Scientist: The target is a cold-shock protein from Stenotrophomonas, with this sequence: MADTGLFLLSDVFGQEDDSGRLLQVTQVVCRCLECSCRFTGRPNEGLIDLPGGAILSCPKCPNRQAISLARFADFLQKNV

The starting antibody Fv, numbered sequentially along its heavy (H:) and light (L:) chains, is: VH: EVKLLESGGGLVQPGGSQKLSCAASGFTFSSYQMSWVRQAPGKGLEWIGEISPGGGTTNYTPSLKDKFIISRDNAKNTLYLQMSKVRSEDTALYYCAREDHKGMDYWGQGTTLTVSS VL: DIVMTQAAFSNPVTLGTSASISCRSSKSLTLSNGIAVLYWYLQKPGQSPQLLIYQGSKRASGVPDRFSSSGSGTDFTLRISRVEAEDVGVYYCAQDLQNLLTFGGGTKLEIK

This is the structural model for those sequences.
């Protein structure tokens, strides 16, 4: 699990190019560190796609964080 | 007033299928994660699984993952548990519960499933 | 899987005295922010479970302050001061650290 300061990430899923570079995050399994809510960030449920990253938004409190694709990719490498 | 009412229990034969319902009222159903929990006669609580507020994510106790399907209809304020290939050990009182960041804060009264030959 | 362990029975208590119920997890439940993802539920005879404690030590709405929970990591204790007859039932600890919620086996509170 990886701590972003505002969320605890348990798993990350996304689409990669042919070289294995992460292009888009499509699902994040996580817990909000402000209110302890467990959720899976998905389109329309706590994950908002951005150019070069995504916003992870807690469904129960105002906590949210913009996280870069590079940071998500670092999680995938360290948690393989 | 938050209310959860389970239904659809009763007597079923081994190997059969059953669908349980949980009718919700008194809160914005589509904003809450929901759980199913069961309790066999004389036994403790066993978490079956949960479903996200939008219905897009489900999680299950691993041993039950292939037997049970949790779904919801937010337009009808109803949570469902579809059971297949039931066995005698599935005889239990089945509760639905509302999840919050504070835990399962409201529970229904439960509906009893009895699996017999 | 995270296993939650409780004794099946508490030591019987006299009304008006204190009781303690222990819970141990197979893995630390304390997050990096210091919050434990540990819960206590009470099931009174013939009733549905009710939430008592969340986040390791916080009382749910309407729960009297004579209920308290302490501990961290893997060891947690629910304390009930001035035990009343209505406190009889089975007390379950639970955790939801990951996408798998597990209950302890339950501890039955007995009155002398």

Colleague: The structures and binding effects we discuss may be plausible, but all are computed rather than measured.

Scientist: How would H:Glu50Gln together with L:Val37Arg change the interaction with the target?

Colleague: It is predicted to weaken it greatly. In the starting design, H:Glu50 in CDR-H2 forms a salt bridge with target Arg38, and L:Val37 in CDR-L1 rests against target Arg31. The variant has no reliable modelled placement. Removing a negative charge and adding a positive one beside these arginines probably works against binding, though the swaps can't be judged separately.

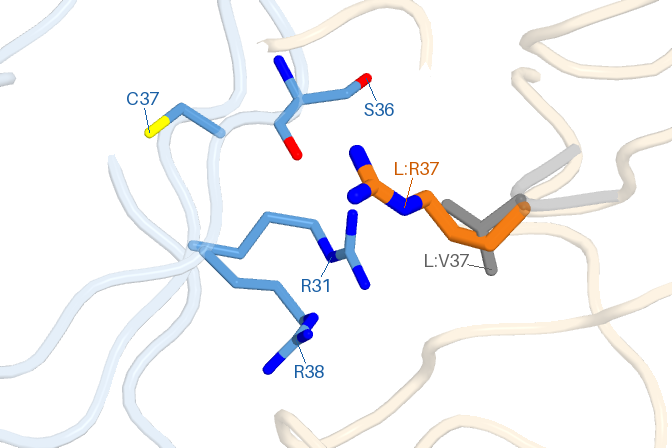
L:Val37Arg overlaid on the earlier design's pose, with the old side chain gray, the new one orange, and target Arg31, Ser36, Cys37 and Arg38 blue. In every panel, a dashed line is a polar contact in that particular model; the description keeps to bonds found in a majority of the models.

Scientist: If we make H:Gly56Tyr and L:Asp96Tyr, do we lose affinity or gain it?

Colleague: Predicted affinity falls sharply. H:Gly56 only grazes target Arg42, but L:Asp96 in CDR-L3 forms salt bridges with target Arg31 and Arg38. With the tyrosines, the binding geometry becomes uncertain. I suspect the loss of the acid, although added bulk at either site could contribute.

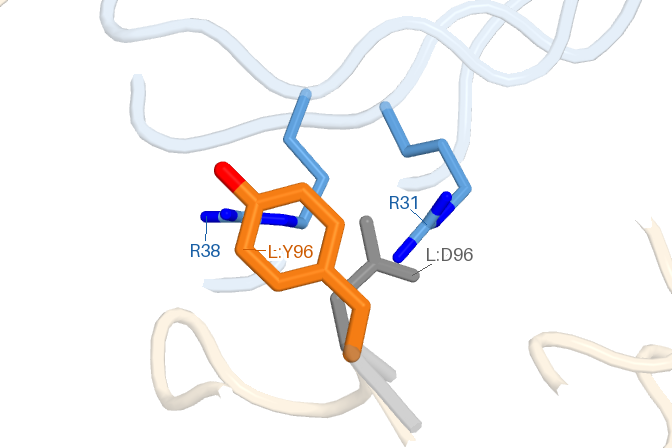
L:Asp96Tyr overlaid on the earlier design's pose, beside target Arg31 and Arg38.

Scientist: For binding to the target, is the variant with H:Gly56Ser and L:Asn99Gln an upgrade or a downgrade?

Colleague: A predicted upgrade. The serine gives CDR-H2 a hydrogen bond to target Glu45. In CDR-L3, the glutamine keeps the asparagine's hydrogen bond to target Arg38 and also lies against that residue and target Val29, plausibly because it reaches further. Either swap could be responsible, and both are carried forward in the best design so far.

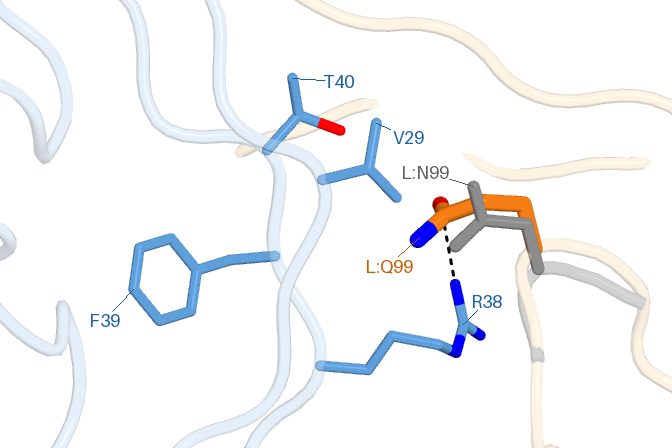
L:Asn99Gln with target Val29, Arg38, Phe39 and Thr40.

Scientist: Does the L:Asp96Ile variant lose or gain affinity relative to that design?

Colleague: It loses a great deal of predicted affinity. The aspartate has a salt bridge to target Arg31 and uses its backbone to hydrogen-bond with target Arg31 and Arg38. With isoleucine, no dependable complex emerges. This swap stands alone, so it suggests that a branched hydrocarbon is a poor substitute for an acid between those positive charges.

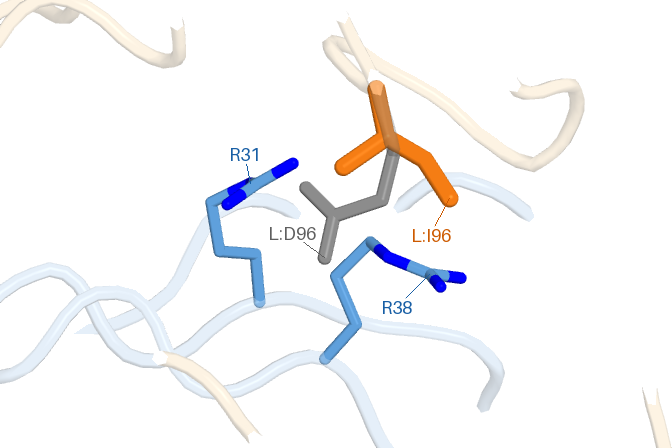
L:Asp96Ile with target Arg31 and Arg38.

Scientist: How would H:Asp100Arg plus L:Leu31Met change the interaction?

Colleague: It would be expected to weaken it severely. H:Asp100 in CDR-H3 sits just within reach of target Lys60, while L:Leu31 in CDR-L1 leans on target Arg31. The variant's position is too uncertain to assign contacts. An arginine might repel the lysine, or the flexible methionine might fit less well than leucine.

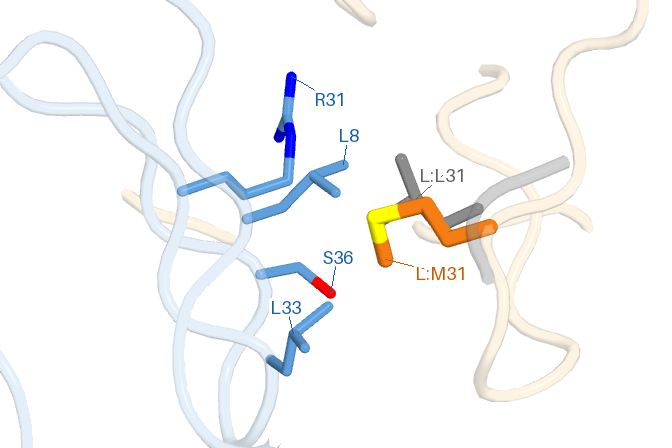
L:Leu31Met with target Leu8, Arg31, Leu33 and Ser36.

Scientist: If we make H:Thr57Arg and H:Glu99Asp, what happens to affinity?

Colleague: Computed affinity falls. H:Thr57 sits against target Thr40 and hydrogen-bonds to target Arg42. The arginine instead bonds to the backbone of target Arg38, bringing like charges close together, which may be costly. H:Glu99 brushes target Arg38 and Lys60, whereas the shorter aspartate holds no consistent contact. Some packing appears elsewhere, but hydrogen bonds disappear, including that from H:Ser56 to target Glu45.

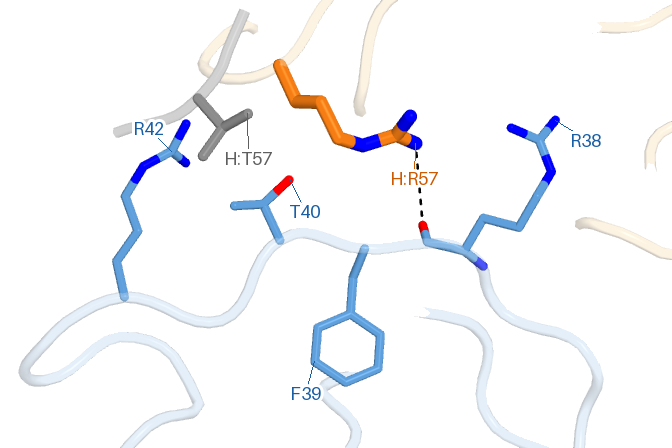
H:Thr57Arg with target Arg38, Phe39, Thr40 and Arg42.

Scientist: Is the variant with H:Glu99Ile and L:Leu31Gly an upgrade or a downgrade for binding?

Colleague: A large predicted downgrade, with no trustworthy arrangement on the target. Glycine removes the side chain that lies along target Arg31, and isoleucine removes an acid near target Arg38 and Lys60. Lost packing and lost attraction are both reasonable explanations, and this pair doesn't distinguish them.

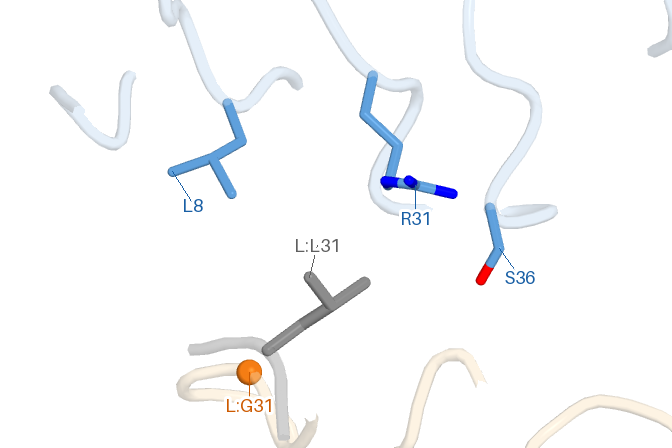
L:Leu31Gly overlaid on the earlier design's pose, beside target Leu8, Arg31 and Ser36.

Scientist: Can you tell me whether H:Tyr32His with H:Ser56Arg loses or gains affinity relative to the best design so far?

Colleague: Neither, as modelled. H:Tyr32 in CDR-H1 only skims target Lys60, and the histidine has no lasting contact. H:Arg56 trades the serine's hydrogen bond for a salt bridge with target Glu45, and bonds to the backbone of target Pro43. It also contacts target Arg42, which shares its charge. That repulsion and losses elsewhere, such as H:His101 packing against target Cys35, may cancel the gains. Neither swap is kept.

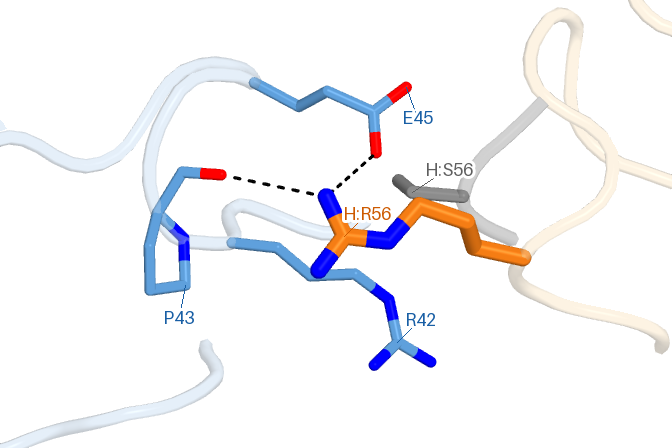
H:Ser56Arg with target Arg42, Pro43 and Glu45.

Scientist: How would L:Asp96Asn change the interaction with the target?

Colleague: It would weaken it, according to the prediction. Asparagine keeps the backbone hydrogen bonds to target Arg31 and Arg38, but the salt bridge to Arg31 becomes an ordinary hydrogen bond, and L:Gln99 loses its bond to target Arg38. Since the shape hardly changes, the charge itself seems to matter. Retaining polar contacts may explain why the loss is milder than with isoleucine.

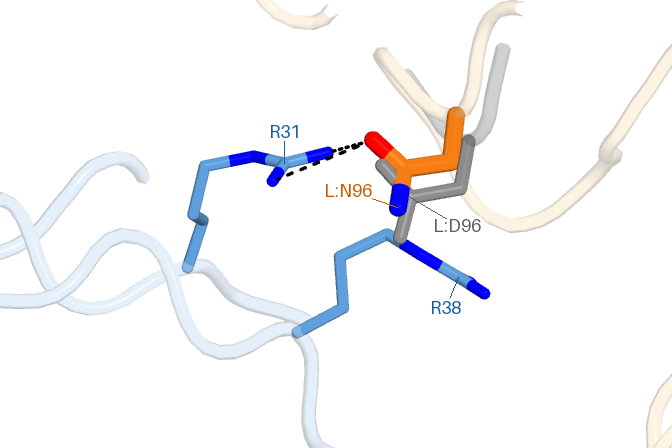
L:Asp96Asn with target Arg31 and Arg38.

Scientist: If we make L:Ser32Tyr and L:Leu97Asp, does affinity rise or fall?

Colleague: It is predicted to fall. L:Ser32 hydrogen-bonds to target Asp3, while the tyrosine rests on target Leu8 instead. L:Leu97 touches target Met1 and bonds through its backbone to target Arg31, but the aspartate scarcely reaches that arginine. L:Leu31 also loses its packing there. New bonds from L:Gln99 to the target's backbone apparently don't compensate, so an extra acid near an arginine is no guarantee of a gain.

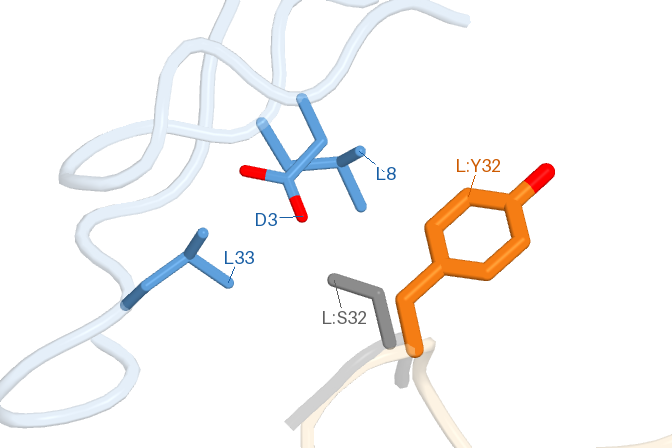
L:Ser32Tyr with target Asp3, Leu8 and Leu33.

Scientist: For binding, is the H:Gly54Leu variant an upgrade or a downgrade?

Colleague: An upgrade in the predictions, and it becomes the best design so far. This CDR-H2 position keeps its backbone hydrogen bond to target Glu45, and the leucine now packs against that residue too. The added surface probably helps. Yet L:Asp96 loses its salt bridge to target Arg31, and both it and L:Gln99 lose hydrogen bonds to target Arg38, so the contacts explain the gain only partly.

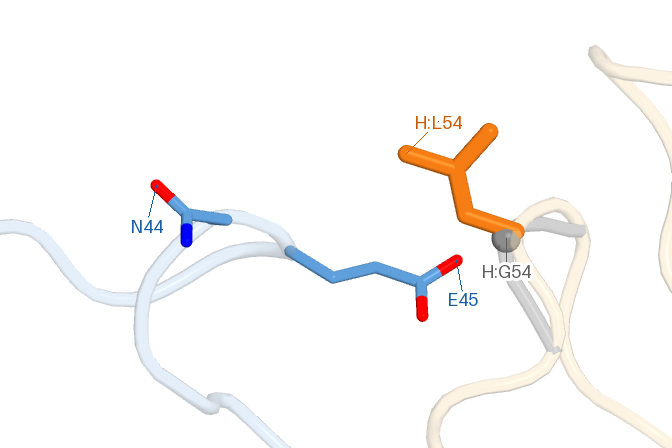
H:Gly54Leu with target Asn44 and Glu45.

Scientist: Does the variant with H:His101Asn and L:Leu100Trp lose or gain affinity against that design?

Colleague: It gains predicted affinity, and both swaps are carried forward. In CDR-H3, the histidine lies against target Cys35 and Cys37, while the asparagine meets target Cys35 and Lys60. H:Glu99 now forms a salt bridge with that lysine and H:Gln33 packs against it, though H:Ser31 loses its backbone bond there. In CDR-L3, the leucine has no stable contact and the tryptophan just grazes target Arg38. A better fit around the lysine may be the reason, but neither swap can take the credit alone.

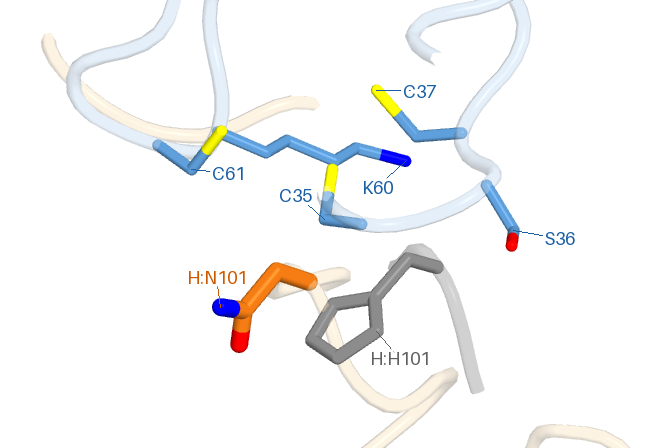
H:His101Asn with target Cys35, Ser36, Cys37, Lys60 and Cys61.

Scientist: How would L:Leu31His change the interaction?

Colleague: It would greatly weaken the modelled binding. Like leucine, histidine lies against target Arg31, and it adds a hydrogen bond to it and packing with target Leu8. L:Asp96 even regains its salt bridge to target Arg31. These contacts don't explain the loss.

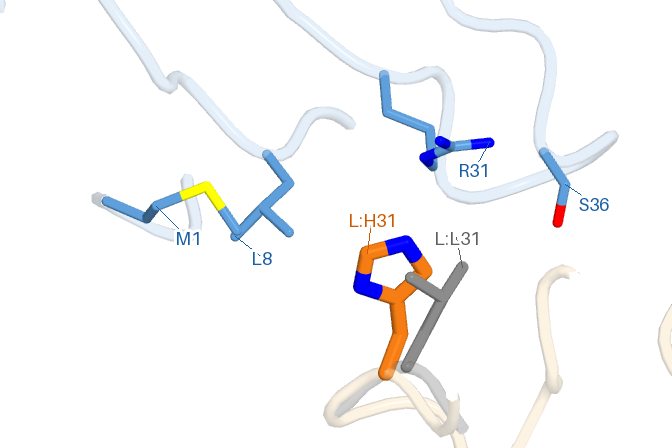
L:Leu31His with target Met1, Leu8, Arg31 and Ser36.

Scientist: If we make L:Leu31Phe, do we gain affinity or lose it?

Colleague: Predicted affinity falls, though less than with histidine. Phenylalanine keeps the leucine's contact with target Arg31 and adds target Leu8, so again the contacts offer no explanation. My inference is that the site prefers leucine's particular shape and nonpolar character. The methionine and glycine variants fit that idea, although each includes another swap.

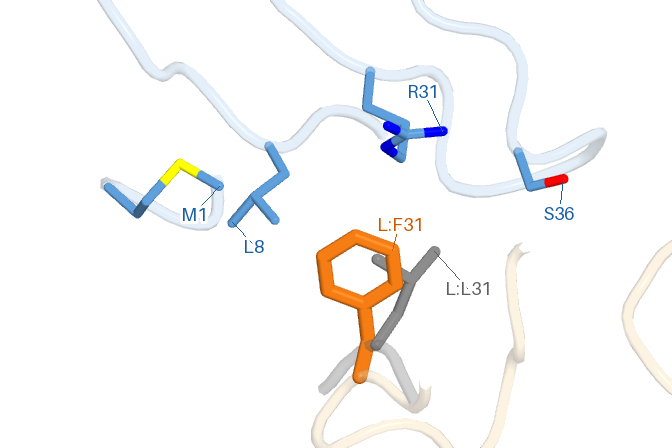
L:Leu31Phe with target Met1, Leu8, Arg31 and Ser36.

Scientist: Is L:Leu97Pro with L:Leu101Ile an upgrade or a downgrade for binding?

Colleague: A steep computed downgrade. L:Leu97 hydrogen-bonds through its backbone to target Arg31, whereas proline only brushes that residue and target Met1. At L:101, either side chain makes only faint contact with target Arg38. Farther away, H:Gln33, H:Glu99 and H:Asn101 lose their hold on target Lys60. Proline's constrained backbone may reshape CDR-L3 and shift the interface, but its effect isn't isolated.

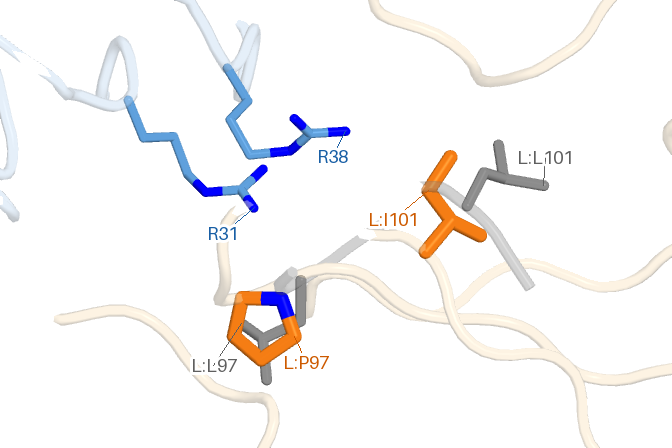
L:Leu97Pro and L:Leu101Ile with target Arg31 and Arg38.

Scientist: Which design is best overall?

Colleague: The one carrying H:Gly54Leu, H:Gly56Ser, H:His101Asn, L:Asn99Gln and L:Leu100Trp. It is predicted to bind far better than the start, with a confidently modelled interface. Its sequence is: VH: EVKLLESGGGLVQPGGSQKLSCAASGFTFSSYQMSWVRQAPGKGLEWIGEISPLGSTTNYTPSLKDKFIISRDNAKNTLYLQMSKVRSEDTALYYCAREDNKGMDYWGQGTTLTVSS VL: DIVMTQAAFSNPVTLGTSASISCRSSKSLTLSNGIAVLYWYLQKPGQSPQLLIYQGSKRASGVPDRFSSSGSGTDFTLRISRVEAEDVGVYYCAQDLQQWLTFGGGTKLEIK

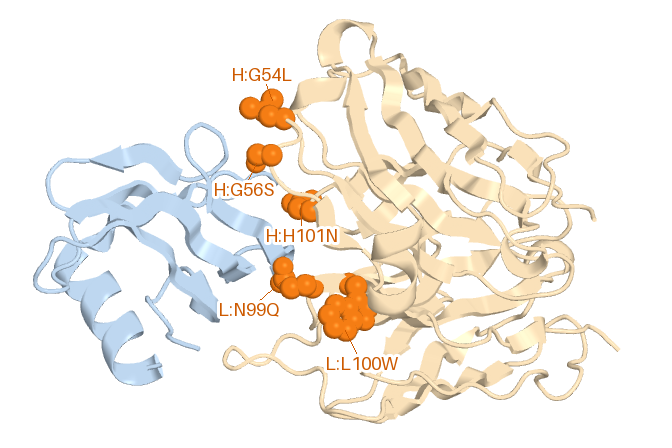
The whole final complex, with the target pale blue, the binder pale orange and the side chains that differ from the start as orange spheres.

Scientist: So what does this target want from a binder?

Colleague: The predictions favor acids facing its basic residues: H:Glu50 and L:Asp96 at target Arg38, and H:Glu99 at target Lys60. The case is clearest for L:Asp96, where even asparagine falls short. Around target Arg31, they favor leucine at L:31 and backbone hydrogen bonds from L:Asp96 and L:Leu97.

Along target Thr40 to Glu45, they favor small hydroxyl side chains, as in H:Ser52, H:Ser56 and H:Thr57, with H:Leu54 adding packing. The neutral amides of L:Asn33, L:Gln55 and H:Asn101 meet the target loop containing Leu33 and Cys35.

They argue against removing the charge at L:96 or putting histidine or phenylalanine at L:31. Less certainly, because those swaps come in pairs, they disfavor proline at L:97 and arginine at L:37, H:57 or H:100, close to the target's own positive charges.